The target is the REDY-like protein HapK from Burkholderiales, possibly a single domain of it.

Target sequence: MKKYLTIAMTNAAEGREADYNDWYENQHVFDVLAIPGVKSAQRFRMSDQSRQQLGYRYMALYEIETADITDIHKAIAQRAGTAAMPRSDAVGTDRMFLDYEVISPRITAEEAEAKRPKS

Starting nanobody, numbered sequentially along the chain: DVQLVESGGGLVQAGGSLGLSCAASGTTNFYVIMGWYRQAPGKQREMVATSYSKDHIEYADSAKGRFTISRDNAKNTVYLQMNSLKPEDTAVYYCNYVPLDWFDPPEDYWGQGTQVTVSS

Modelled complex:
């Protein structure tokens, strides 16, 4: 099994942010979580304090455990726009999907303090 | 829109080899499933090889051990190397691109087809 962080970068369709966020939070996130191998989901909005802009106001992060990430891609392709994963017309047309493979353990601030070199 | 340009078809003698390629224009930010299908006269179109990634490939039983699919993601190009060709491999070969979207059902894109004829 390999671990991934999958990133979906999105925008709402113009004038549809409330509908977009409602659909994403109350429907889409749970439909993605129903796919075997998807372990968690969290949504983000670009902070107004960000100095760089990527053209995507929203991001969803998914923690994934799978032998092959393409099994997740296939599962989404089979479900998208069906009753298992209904679409919304509030989603903007510009979208980006990225997979990052985990290369280190997750380290908490508490763990990091225990490991800090003493000055 | 994605547009697909196929090349490499032709006439070849049984036991010979032929390489097909298909280049996609219209870059997308989606993951893309790439594949080759074929259709012989009077038959339904059938899968020959599908590349879900560089490392996740499926072949039809008729192609295993003789055909090799490969892809160059930077060039949006899929290849099919066909070795040990048989007369029954005679068909029109189509490339297939399936961009994956998390929100909309995927749409298939197909090439125009290239004729492969294997003479006995």
């Amino acid at each position: 099994m390999k671990k991934y962080l999958t990133i979906a970068m999105t925008n709402a369709a113009e004038g549809r942010e409330a509908d977009y966020n409602d659909w994403y939070e109350n429907q889409h996130v749970f439909d993605v979580l129903a796919i075997p191998g998807v372990k968690s989901a969290q949504r983000f909005r670009m902070s107004d304090q960000s100095r760089q802009q990527l053209g995507y106001r929203y991001m969803a992060l998914y923690e994934i455990e799978t032998a092959d990430i393409t099994d997740i891609h296939k599962a989404i392709a089979q479900r998208a726009g069906t009753a298992a994963m209904p679409r919304s017309d509030a989603v903007g047309t510009d979208r980006m999907f990225l997979d990052y493979e985990v290369i280190s353990p997750r380290i908490t601030a508490e763990e990091a303090e225990a490991k800090r070199p003493k000055s | 829109d994605v547009q697909l340009v196929e090349s490499g078809g032709g006439l070849v003698q049984a036991g010979g080899s032929l390489g097909l390629s298909c280049a996609a224009s219209g870059t997308t930010n989606f993951y893309v499933i790439m594949g080759w299908y074929r259709q012989a006269p009077g038959k339904q179109r059938e899968m020959v090889a599908t590349s879900y990634s560089k490392d996740h490939i499926e072949y039809a039983d008729s192609a295993k051990g003789r055909f090799t699919i490969s892809r160059d993601n930077a060039k949006n190009t899929v290849y099919l190397q066909m070795n040990s060709l048989k007369p029954e491999d005679t068909a029109v070969y189509y490339c297939n691109y399936v961009p994956l979207d998390w929100f909309d059902p995927p749409e298939d894109y197909w090439g125009q087809g290239t004729q492969v004829t294997v003479s006995s």

All structures and binding effects described here were predicted by computation, not measured in a laboratory.

## Round 1: F30Y/Y31R/D104L

These edits changed two CDR1 aromatics and a CDR3 acid. The starting binder could not be placed reliably on the target, so their original contacts were unknown. The variant ranked lower. Its placement was also uncertain, leaving no structural explanation.

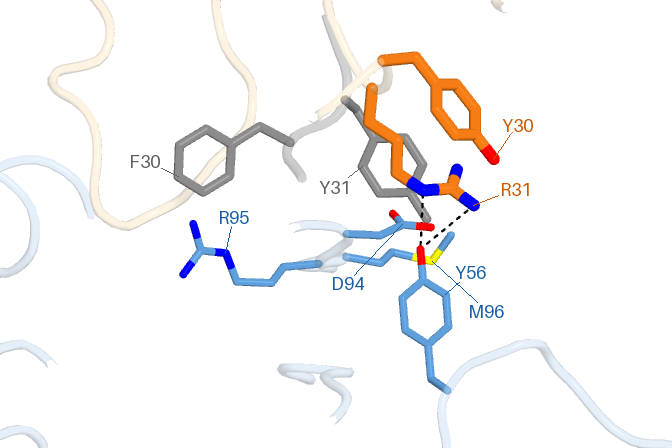
F30Y and Y31R near target Y56, R95 and M96, with the old binder overlaid on the new pose (old side chains gray, new ones orange, target residues blue). The close-ups each come from a single predicted structure, whose polar contacts are dashed; the discussion ignores those that don't recur across predictions.

## Round 2: W102L

Leucine replaced a bulky CDR3 tryptophan whose partners were unknown. The score was about the same, and the binding mode remained unresolved.

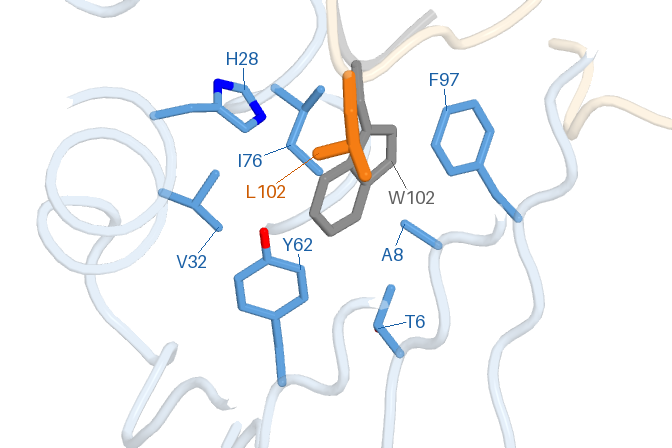
W102L near target V32, Y62, I76 and F97.

## Round 3: F103W

The neighboring phenylalanine, also without established contacts, was enlarged. This variant scored below the starting design, with no dependable model to show why.

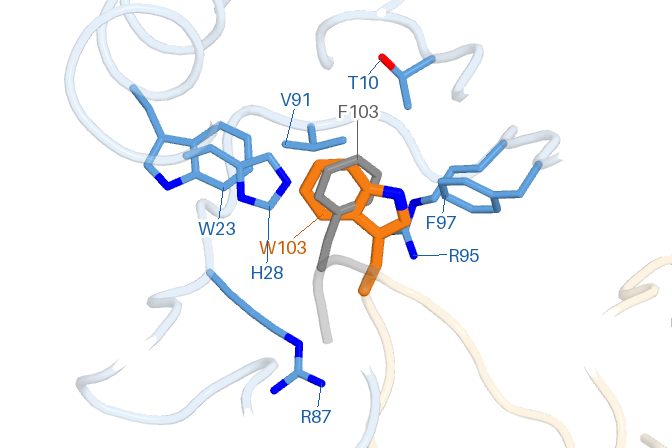
F103W near target W23, H28, R95 and F97.

## Round 4: L100I

This CDR3 edit moved the branch of an unplaced leucine closer to the backbone. Predicted binding was stronger, making this the best design so far. The binder now had a credible position, with I100 just grazing target H73, A77 and F97. Such light contact suggested an effect on loop shape.

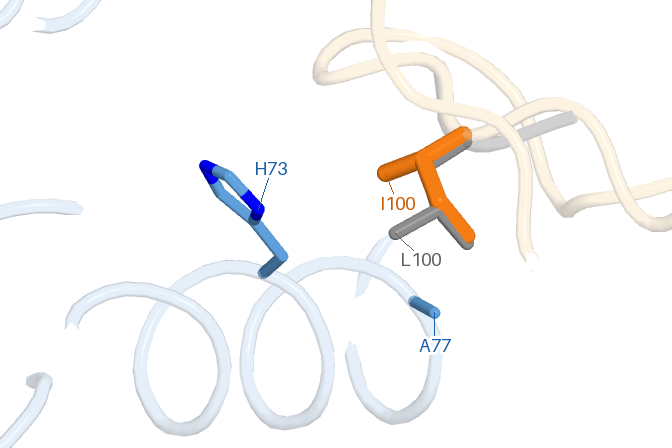
L100I beside target H73 and A77.

## Round 5: Y52L/I100L/W102L

In CDR2, Y52 had rested against target T70 and K74. I100 had made its light contacts, and W102 had nestled among target T6, V32, Y62, I76 and F97. The variant ranked far lower. Its placement became uncertain again, possibly because I100 was reverted, though the edits could not be separated.

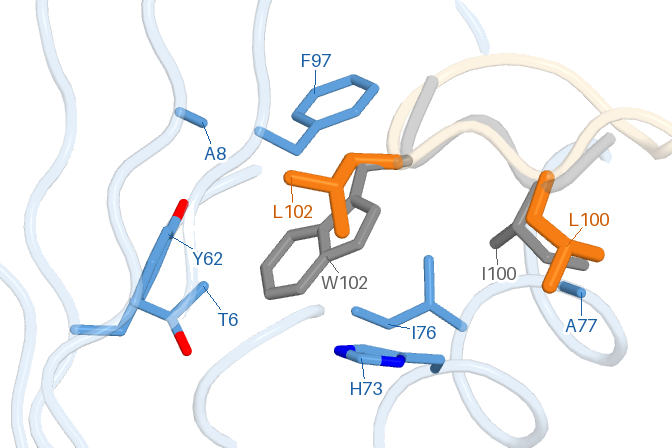
I100L and W102L near target Y62, H73, I76 and F97.

## Round 6: H56R

Binder H56, in CDR2, had hydrogen-bonded to target D68 and T70. Arginine was predicted to strengthen binding and was carried forward. It retained the T70 bond and formed salt bridges with target D68 and D71, which probably outweighed repulsion from nearby K74.

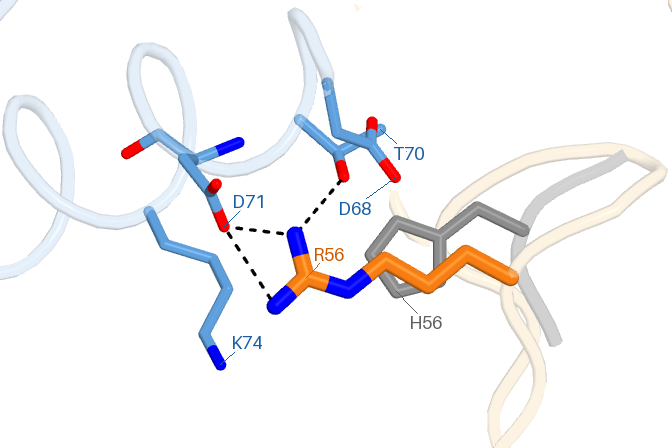
H56R with target D68, T70, D71 and K74.

## Round 7: W102L

W102 now lay against target T6, V32, Y62, I72, I76 and F97. With leucine, the design scored below the best design so far. L102 gained a backbone hydrogen bond to target H28 but kept only I76 and F97 as packing partners, and binder N29 lost its backbone bond to F97. In this background, leucine apparently left the hydrophobic pocket underfilled.

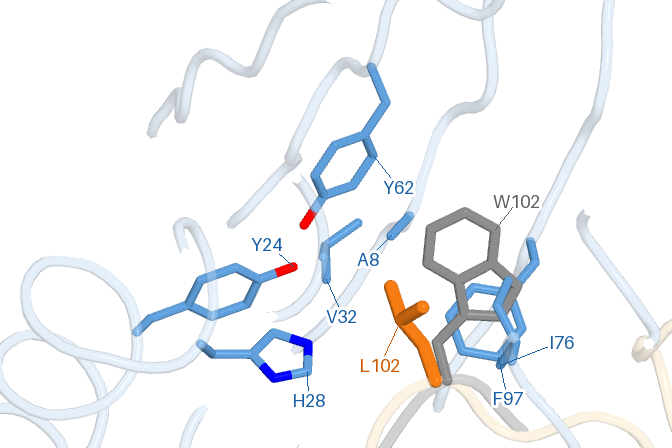
W102L with target H28, V32, Y62, I76 and F97.

## Round 8: R56F/I100F/D101T

R56 had engaged target D68, T70 and D71, I100 had touched I76 and A77, and binder D101 had formed a salt bridge with target R95. Predicted binding was much weaker, and no reliable complex emerged. Removing charge pairs at two sites was a plausible cause, as was crowding at position 100.

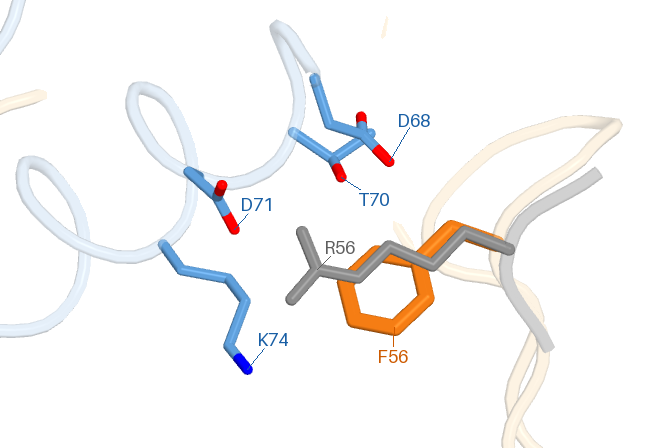
R56F near target D68, T70, D71 and K74, overlaid on the earlier design's pose.

## Round 9: Y52E

Y52 had leaned on target K74. The glutamate variant was inferior by the score. E52 kept that contact and added a salt bridge to K74, but binder N29 lost its backbone bond to target F97, and W102 lost contact with target I72. The new charge pair seemingly did not offset these losses.

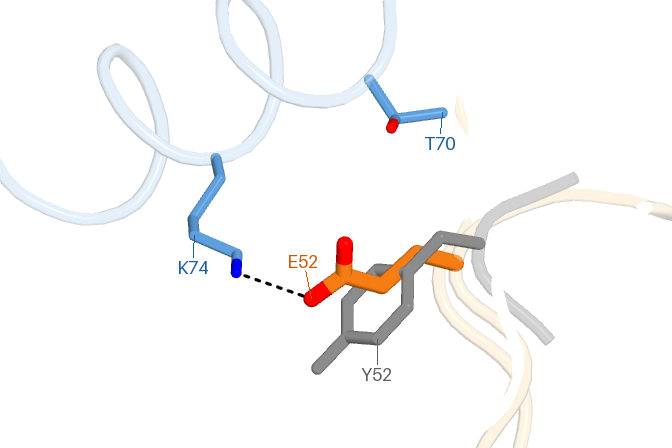
Y52E beside target T70 and K74.

## Round 10: I100D/F103L/D104N

I100 had touched target I76 and A77. F103 had sat among target T10, W23, Y24, H28, V91, R95 and F97, while D104 had paired with R87 and R95. The variant ranked far lower and could not be placed with confidence. A charge at a nonpolar contact, a lost ring and lost salt bridges could each have contributed.

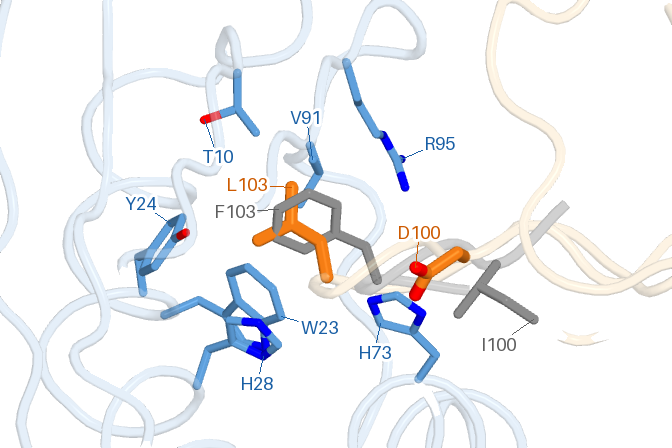
I100D and F103L near target W23, Y24, H28, H73 and R95.

## Round 11: Y31W/Y52E/W102L

Y31 had contacted target T70 and H73, Y52 had touched K74, and W102 had filled the pocket around Y62 and F97. Predicted binding was much stronger, and all three edits were kept.

W31 spread across target T6, H73, I76, F97 and D99, hydrogen-bonding to H73 and D99. E52 met target T70 and formed a salt bridge with K74, L102 contacted V32, Y62, I76 and F97, and binder D101 also reached F97. Since Y52E and W102L had each scored lower alone, W31 was the likely driver, perhaps by covering surface that W102 had occupied.

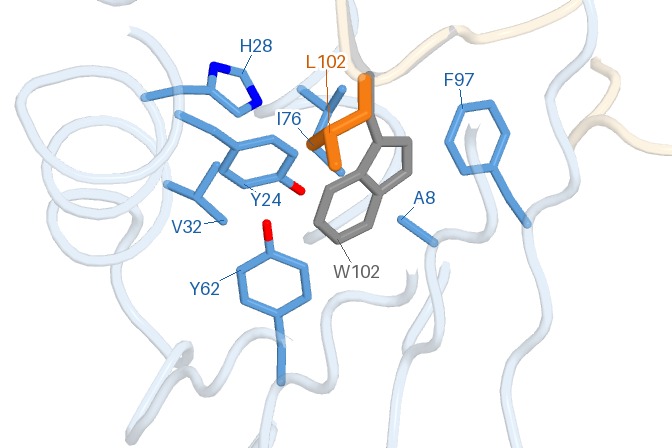
W102L with target V32, Y62, I76 and F97.

## Round 12: I57T

I57, in CDR2, had made no lasting contact with the target. The ranking was essentially unchanged, and the edit was not kept. Threonine found no partner either.

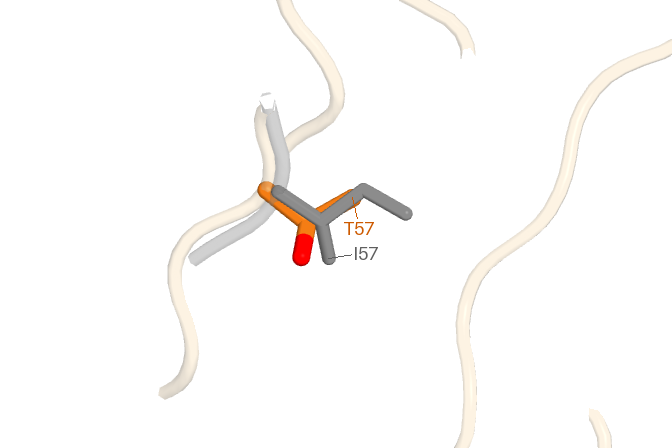
I57T, with no target residue close enough to draw.

## Round 13: I100P

I100 had rested on helical target residues H73, I76 and A77. Proline was predicted to weaken binding greatly. The binder lost its defined placement, perhaps because a second proline directly after binder P99 distorted CDR3.

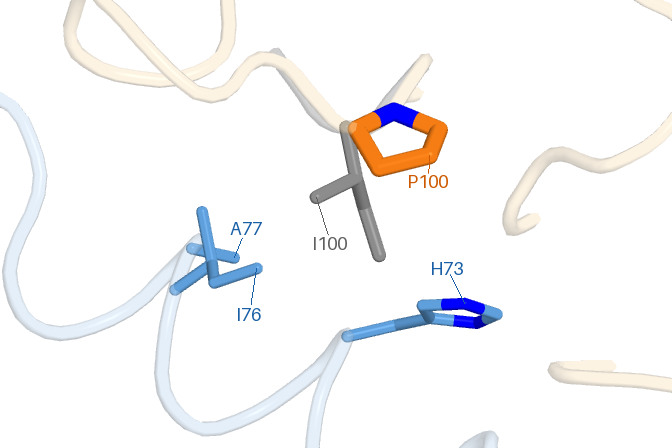
I100P near target H73, I76 and A77.

## Round 14: L102A

L102 had contacted target V32, Y62, I76 and F97. Alanine scored far below the best design so far. It reached only F97, while binder E52 lost target T70 and I100 lost I76. A methyl group was probably too small to seat the loop in this pocket.

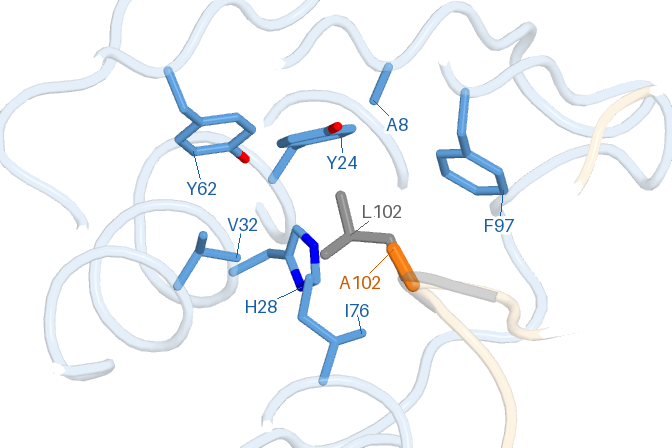
L102A with target V32, Y62, I76 and F97.

## Round 15: W31Y

This edit reverted only the tryptophan that had spanned target T6, H73, I76, F97 and D99. Predicted binding was much weaker. Tyrosine touched just H73 and made neither hydrogen bond. Binder N29 also lost a bond to the backbone of target R95, and L102 lost Y62. The reversal isolated W31 as essential to the gain in round 11, likely through its broad ring and polar contacts.

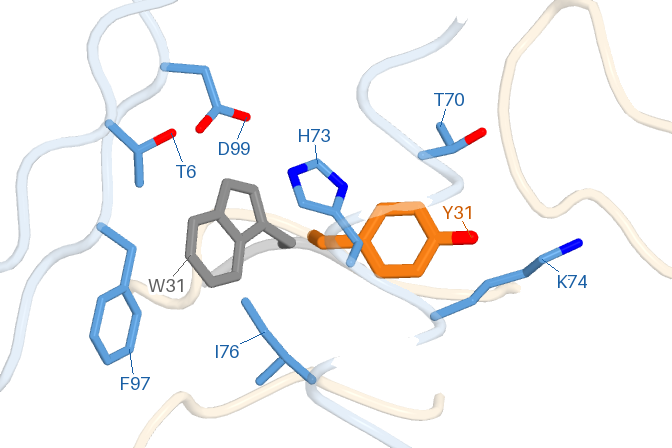
W31Y with target T6, H73, I76, F97 and D99.

## Round 16: I33V/I57T/P99L

None of these binder residues, one in each CDR, had touched the target consistently. The variant ranked higher and became the best design so far. The new side chains made no lasting contacts either, although binder N29 gained packing with target R95 and E52 lost packing with K74 while keeping the salt bridge. The contacts did not explain the gain, which may have reflected loop shape.

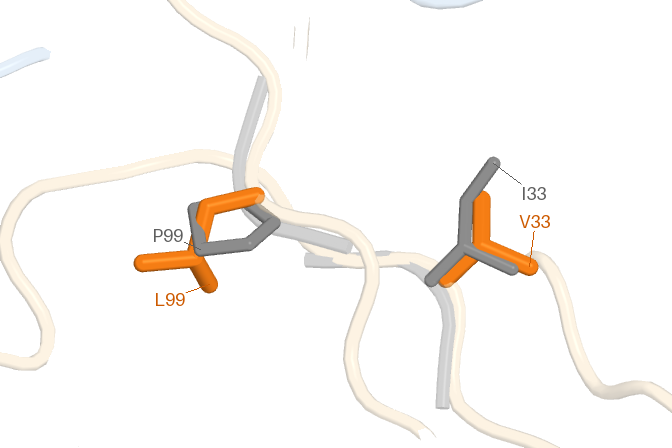
I33V and P99L, with no target residue close enough to draw.

## Round 17: N29I/F30K/L102V

Binder N29 had hydrogen-bonded to target Y56 and the backbones of R95 and F97, and had lain against R95 and M96. F30 had touched F97, and L102 had occupied its pocket. The variant was far inferior by the score, with no trustworthy placement. Lost hydrogen bonds and reduced hydrophobic contact were both plausible causes.

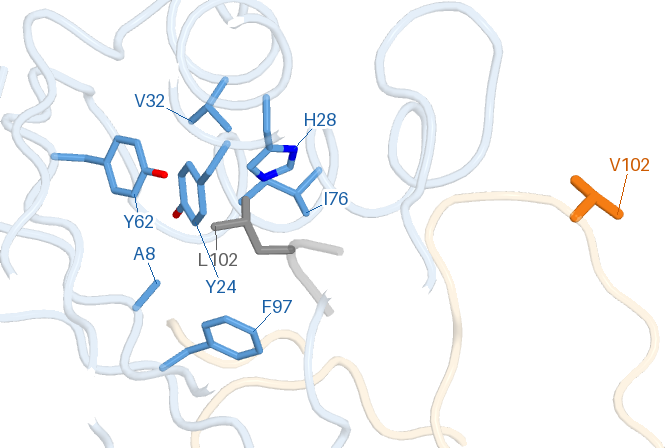
L102V near target V32, Y62, I76 and F97, overlaid on the earlier design's pose.

## Round 18: N29D/I100L/D101S

N29 had made the same bonds, I100 had touched target H73, I76 and A77, and D101 had contacted F97 and paired with R95. The design ranked far lower. D29 kept only target M96 and the F97 backbone bond, L100 missed I76, and S101 lacked the salt bridge. Binder L102 gained a backbone bond to target H28 but lost Y62, and E52 lost T70. The losses probably added up, with no single edit isolated.

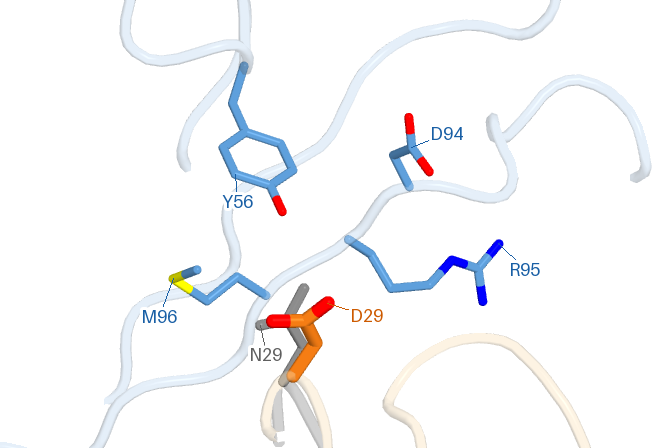
N29D near target Y56, R95 and M96.

## What the predictions favor

The best design overall came from round 16. It carried Y31W/I33V/Y52E/H56R/I57T/P99L/L100I/W102L, ranked far above the start and had a confidently modelled interface.

Final sequence: DVQLVESGGGLVQAGGSLGLSCAASGTTNFWVVMGWYRQAPGKQREMVATSESKDRTEYADSAKGRFTISRDNAKNTVYLQMNSLKPEDTAVYYCNYVLIDLFDPPEDYWGQGTQVTVSS

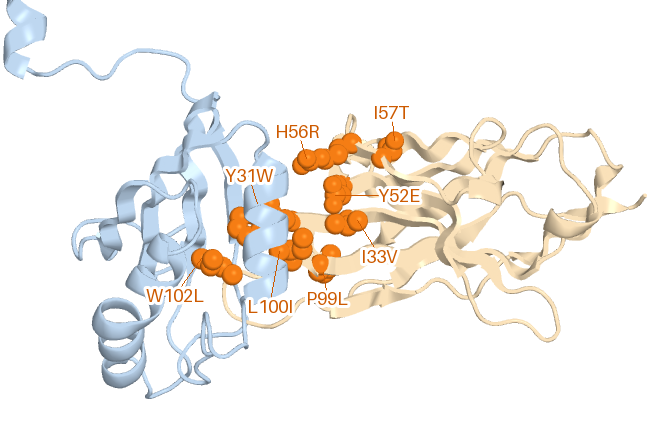
The final complex, with the target pale blue, the binder pale orange and side chains that differ from the start as orange spheres.

The predictions favored a hydrophobic center around target I76 and F97. The clearest preferences were tryptophan at binder position 31, bonding to target H73 and D99, and isoleucine at 100 against the helix. Position 102 needed nonpolar bulk, with leucine serving well alongside W31. Binder F103 covered the patch around target W23 and Y24, F30 touched F97, and P105 and P106 rested near target A77, A80 and G81, although these were less well tested.

Around that center, the models favored complementary polar groups, especially binder R56 facing target D68 and D71. Binder D101 and D104 met the target's arginines, and N29 bonded along the R95 to F97 stretch, but these three were only edited in combinations. Binder E52 paired with target K74 without showing a benefit of its own.

The predictions argued against proline at 100, alanine at 102, tyrosine at 31 beside L102, and combinations that removed salt bridges. They also cautioned against judging an edit in only one background, since two edits that ranked lower alone both ended up in the best design.